The target is a bacterial toxin of the RelE/ParE family, part of a type II toxin-antitoxin system. Its binding site spans two helices, the strand at the start of the chain and nearby loops.

Target sequence: MEVRVTKRAQAHIDRAALWWDENRPLAPEAFDEELAEAFSLLSAEPGIGAPVLNVHARGVRRVHLARVHYYLYYRVRGSRVEVLALWHTSRGIGPFL

The binder is a nanobody, numbered sequentially along its chain, and it starts as: QVQLQESGGGLVQAGGSLRLSCAASGSIDDKTVMTWYRQAPGKQREWVATMLGDGVKVYASSVEGRFTLSRDNAKNTVYLQMNSLKPEDTAVYYCNLLRGSKKYWGQGTQVTVSS

A model of the two together, with the target as the first chain:
Amino acid sequence: MEVRVTKRAQAHIDRAALWWDENRPLAPEAFDEELAEAFSLLSAEPGIGAPVLNVHARGVRRVHLARVHYYLYYRVRGSRVEVLALWHTSRGIGPFL
Amino acid sequence: QVQLQESGGGLVQAGGSLRLSCAASGSIDDKTVMTWYRQAPGKQREWVATMLGDGVKVYASSVEGRFTLSRDNAKNTVYLQMNSLKPEDTAVYYCNLLRGSKKYWGQGTQVTVSS
Repeated sequence: MEVRVTKRAQAHIDRAALWWDENRPLAPEAFDEELAEAFSLLSAEPGIGAPVLNVHARGVRRVHLARVHYYLYYRVRGSRVEVLALWHTSRGIGPFL
Repeated sequence: QVQLQESGGGLVQAGGSLRLSCAASGSIDDKTVMTWYRQAPGKQREWVATMLGDGVKVYASSVEGRFTLSRDNAKNTVYLQMNSLKPEDTAVYYCNLLRGSKKYWGQGTQVTVSS
């Protein structure tokens, strides 16, 4: 299944990648590795994520990038996966979707 | 251990095309993840596109439909075909390779799109 990234999620990815490069120099590959694995998983098994219920958009799911402490929010739209947000697990309020 | 060399940048008019290449000094295989980034003066580095080891291609929304990733494993080279270029695509483009839990950067190639 094709994976697409929204403009908003792209901004989240850019910020997280830069933060990781600057603040976790002992594991410089971890963010890219986890993101790549998540994209691959969603392409193959888009139903694997946990449902997200307290958002305006319907059909939102998330997967946990546990090594780097992010959730990747997505939904299936037609024949493709749409990545909606990348959100640090320690934030008290989830992304507005 | 792996050295990357970008090429194919240059000056082009809006609406034009360029193909960037990223040549690696070591083998590229189906476990290699390749990412293109770009950075314009005074702005943060921006993710552009990623090709996963299994061949899945993911594009930033700003370039989807205009840019296309490909690779030639026999030449240890990845490509970014850039069509319908806009002045806002002006940046230094960097390739990044992830393999064996190691991350490698190229030196960058300048792309300038005139209005």

All structures here are computed, and each rise or fall in binding is a prediction that no experiment has checked. Every candidate is compared with the baseline, the best design up to that point.

The first candidate makes the edit K103→N in CDR3, where the lysine forms salt bridges with target D21 and D32. Predicted affinity decreases, and the nanobody has no reliable placement. Asparagine is shorter and neutral, so losing the charge pairing is a likely cause.

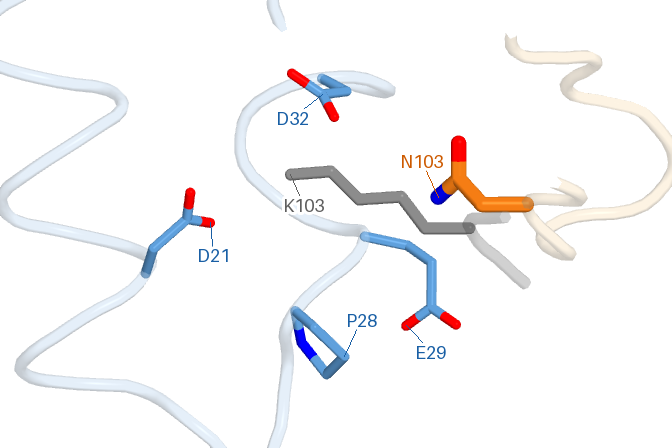
K103→N near target D21, P28, E29 and D32, with the old side chain gray, the new one orange and target residues blue. Only one of the repeated predictions is pictured each time, with dashes for its possible hydrogen bonds; a bond that most other predictions lack is treated as absent in the text.

In CDR2, L52 rests against target A36, F39 and S40. With L52→F, predicted affinity decreases sharply. The binding geometry becomes uncertain, perhaps because a rigid ring needs more room than this helix face allows.

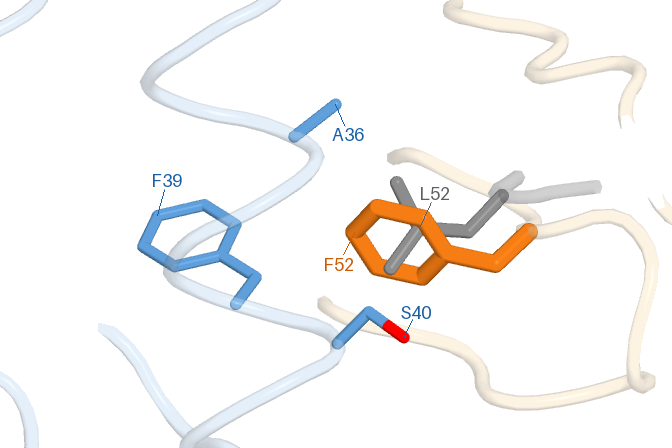
L52→F beside target A36, F39 and S40.

The next candidate pairs V56→I in CDR2 with N96→Y in CDR3. The valine touches target S43, while the asparagine only grazes target D32. A large decrease in predicted affinity follows, with no dependable model of the complex. Both side chains grow, but neither can be blamed alone.

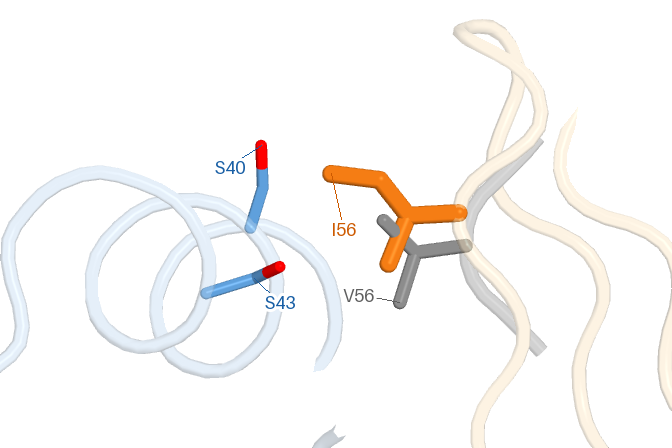
V56→I beside target S40 and S43.

Two CDR3 edits come together in L98→I and S101→R. L98 lies against target E29, D32 and E33, and S101 touches E29 and hydrogen-bonds to E33. Predicted affinity increases greatly, and the pair enters the baseline. I98 keeps the same neighbors. R101 still touches E29 but loses the hydrogen bond and sits near the like-charged target R67. Extra positive charge may suit this acidic patch, though the contacts show no clear gain and the two edits cannot be separated.

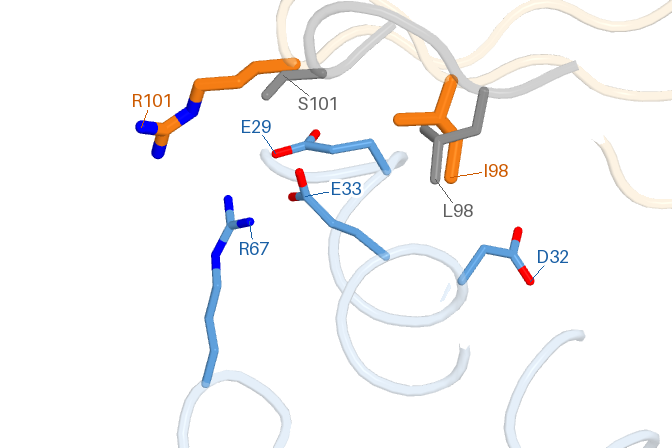
L98→I and S101→R among target E29, D32, E33 and R67.

Y59→N replaces a CDR2 tyrosine that just brushes target V5. Predicted affinity increases, so this edit is also carried forward. The asparagine is equally peripheral, and the contacts do not explain the gain.

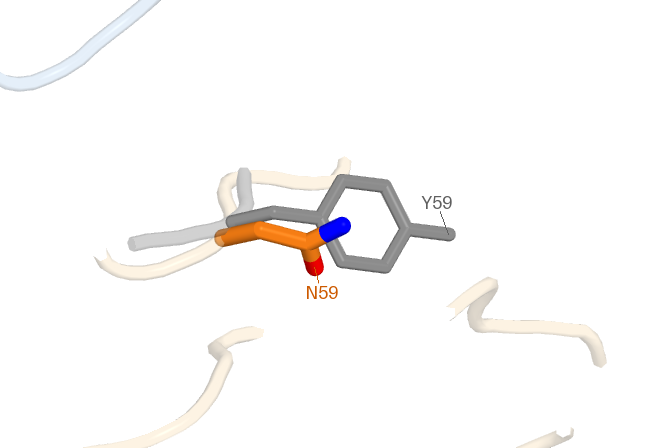
Y59→N, with no target residue close enough to be drawn.

Its neighbor V58 meets target V3 and F39, a hydrophobic pair. The edit V58→W brings a steep decrease in predicted affinity. Tryptophan touches A36 and F39 but leaves V3, while binder L52 loses A36 and binder D54 loses its hydrogen bond to target S40. The large ring probably displaces the surrounding loop.

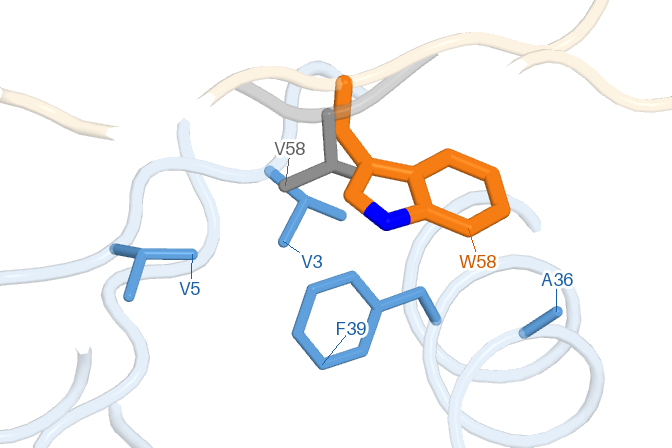
V58→W among target V3, V5, A36 and F39.

K103→R changes the lysine that bridges target D21 and D32 and, in this baseline, also lies against P28 and E29. Predicted affinity decreases markedly. Arginine keeps both salt bridges, but its contact with P28 is gone, as is that of binder Y37 with target A17. These small shifts do not readily explain so large a loss.

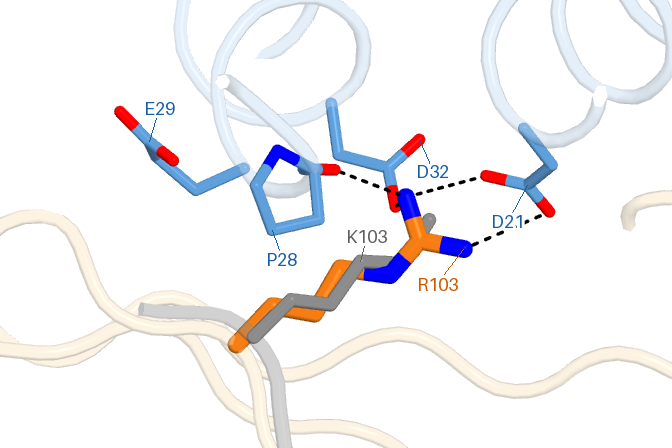
K103→R near target D21, P28, E29 and D32.

In CDR1, V33 touches target A36. For V33→W, predicted affinity decreases. The tryptophan reaches E33 as well as A36, and target F39 trades its contact with binder W47 for one with L52. The added bulk may disturb the packing nearby.

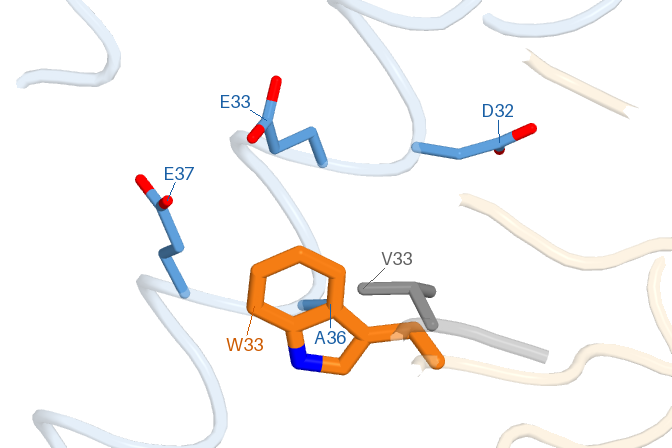
V33→W beside target D32, E33, A36 and E37.

V56→W alters the CDR2 valine, which now rests on target S40 and S43. The result is a large decrease in predicted affinity, and no trustworthy arrangement of the two chains emerges. Tryptophan may fit poorly here, but there are no contacts to confirm it.

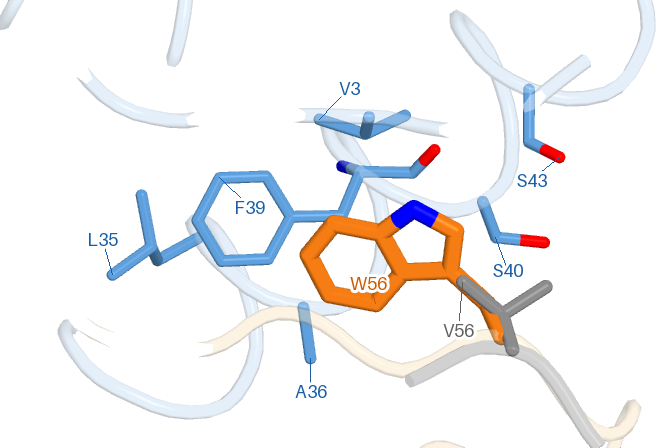
V56→W laid onto the baseline's pose, near target V3, A36, F39, S40 and S43.

The following candidate carries L52→T, at a point where the leucine's only partner is target A36. Predicted affinity increases substantially, and threonine joins the baseline. T52 touches both A36 and S40, and binder T50 gains contact with target F39. A shorter side chain plausibly lets CDR2 settle against the helix, which would also account for the result with phenylalanine.

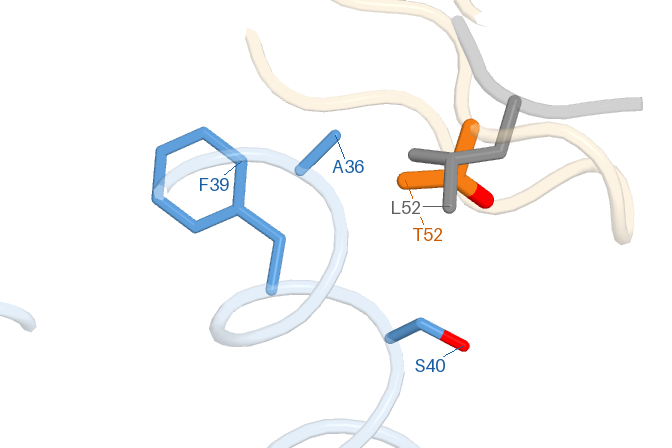
L52→T beside target A36, F39 and S40.

T50 itself, lying on target A36 and F39, is edited in T50→N. Here predicted affinity decreases strongly. Asparagine keeps both neighbors, so the contacts alone give no reason, but a polar amide may suit these nonpolar residues less well than threonine's methyl group.

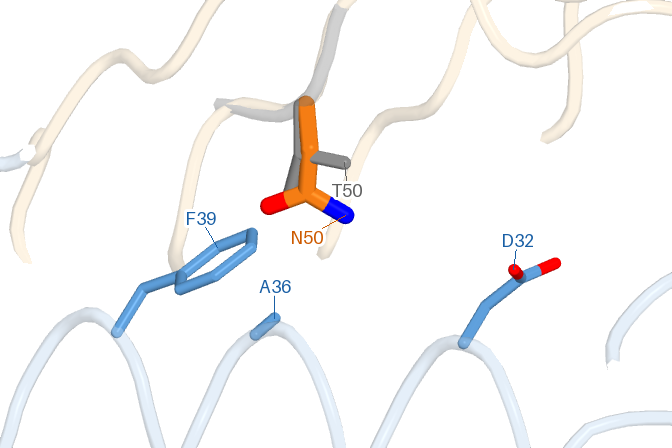
T50→N beside target D32, A36 and F39.

V58→N and I98→N are made together. The valine contacts target V3 and F39, and the isoleucine contacts E29, D32 and E33. Predicted affinity decreases by a wide margin. N58 loses V3, N98 loses D32, and the hydrogen bond from binder D54 to target S40 disappears. Weaker nonpolar packing is a likely cause, although the share of each edit is unknown.

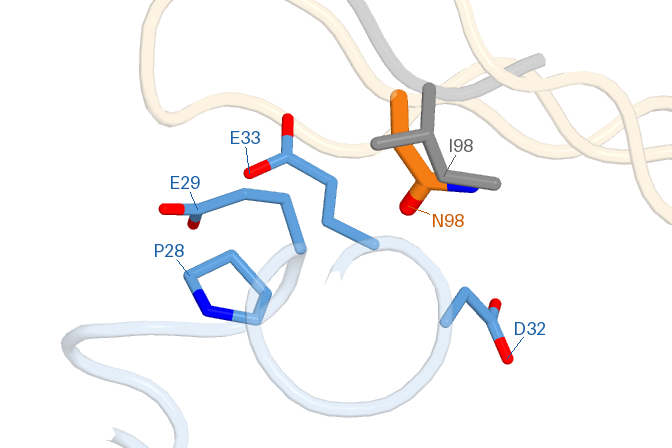
I98→N among target P28, E29, D32 and E33.

K103→Y puts an aromatic ring in place of the lysine that pairs with target D21 and D32. Predicted affinity decreases. Tyrosine preserves the packing against P28 and E29 and hydrogen-bonds to D32, but forms neither salt bridge. As with asparagine, a neutral group seems a poor substitute between two aspartates.

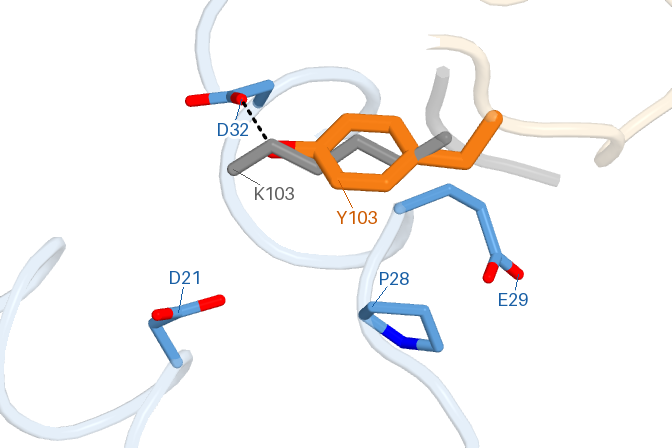
K103→Y near target D21, P28, E29 and D32.

K103→R is now made on the baseline containing T52, where the lysine has the same four partners. Predicted affinity is essentially unchanged, and lysine stays. Arginine retains both salt bridges, touches P28 and E29, and hydrogen-bonds to the backbone of P28. The contrast with its earlier result suggests that the rest of the interface influences how well arginine fits.

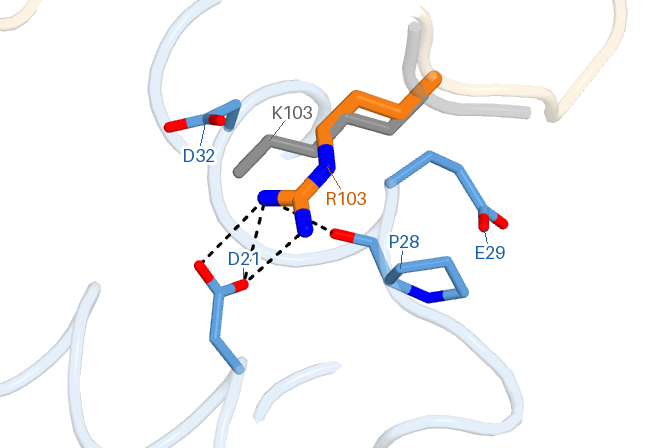
K103→R in the T52 baseline, near target D21, P28, E29 and D32.

T35→Y enlarges a CDR1 residue that scarcely reaches target D32. Predicted affinity holds about level, so the edit is not kept. Tyrosine lies against D32 and A36 and hydrogen-bonds to their backbone, but binder Y37 loses packing with A17 and D32, and binder T50 loses A36. The gains and losses may simply cancel.

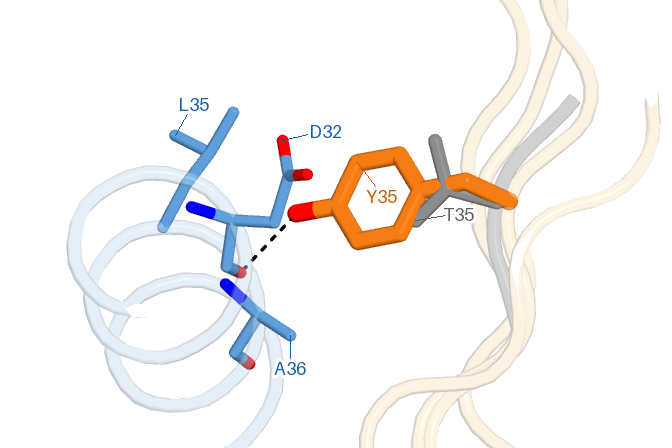
T35→Y beside target D32, L35 and A36.

Another candidate combines T52→S and V56→Y in CDR2. The threonine touches target A36 and S40, and the valine touches S43. There is no appreciable change in predicted affinity, and the baseline stands. S52 gives up S40, while Y56 spreads over V3, F39, S40 and S43 and hydrogen-bonds to the backbone of M1 and V3. One edit may offset the other. Position 56 can evidently hold a ring in this setting, so size alone may not explain the tryptophan result.

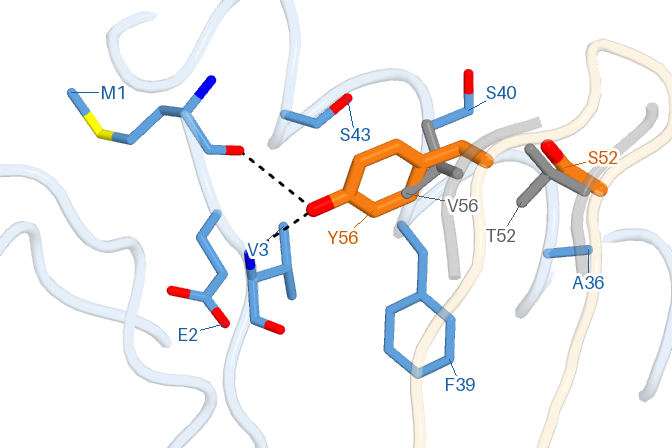
T52→S and V56→Y near target M1, V3, A36, F39, S40 and S43.

The best design overall carries L52→T, Y59→N, L98→I and S101→R. Its predicted affinity is far above that of the starting nanobody, and its interface is modelled with confidence.

Final sequence: QVQLQESGGGLVQAGGSLRLSCAASGSIDDKTVMTWYRQAPGKQREWVATMTGDGVKVNASSVEGRFTLSRDNAKNTVYLQMNSLKPEDTAVYYCNLIRGRKKYWGQGTQVTVSS

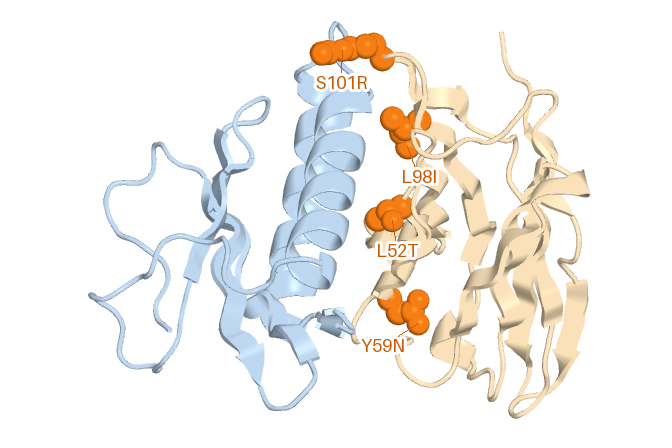
The final complex, with the target pale blue, the binder pale orange and the side chains that differ from the start as orange spheres.

Against this target, the predictions favor compact side chains facing V3, A36, F39 and S40: valine at binder positions 33 and 58, and threonine at 50 and 52. At the acidic patch they favor a positive charge at binder 103 to bridge target D21 and D32, with lysine the safer choice. Binder I98 and R101 are favored as a pair, and N59 is preferred to tyrosine for reasons that remain unclear.

The nanobody's unedited framework supplies much of the remaining modelled interface. Its W47 lies on target V5, I13 and F39, its Y37 meets A17 and D32, and its R45 and E64 form salt bridges with D21 and R4, respectively. The predictions argue against tryptophan at binder 33, 56 or 58, phenylalanine at 52, asparagine at 50 or at 58 and 98 together, and neutral replacements at 103. Additional contacts alone do not ensure higher predicted affinity, especially when they displace existing ones.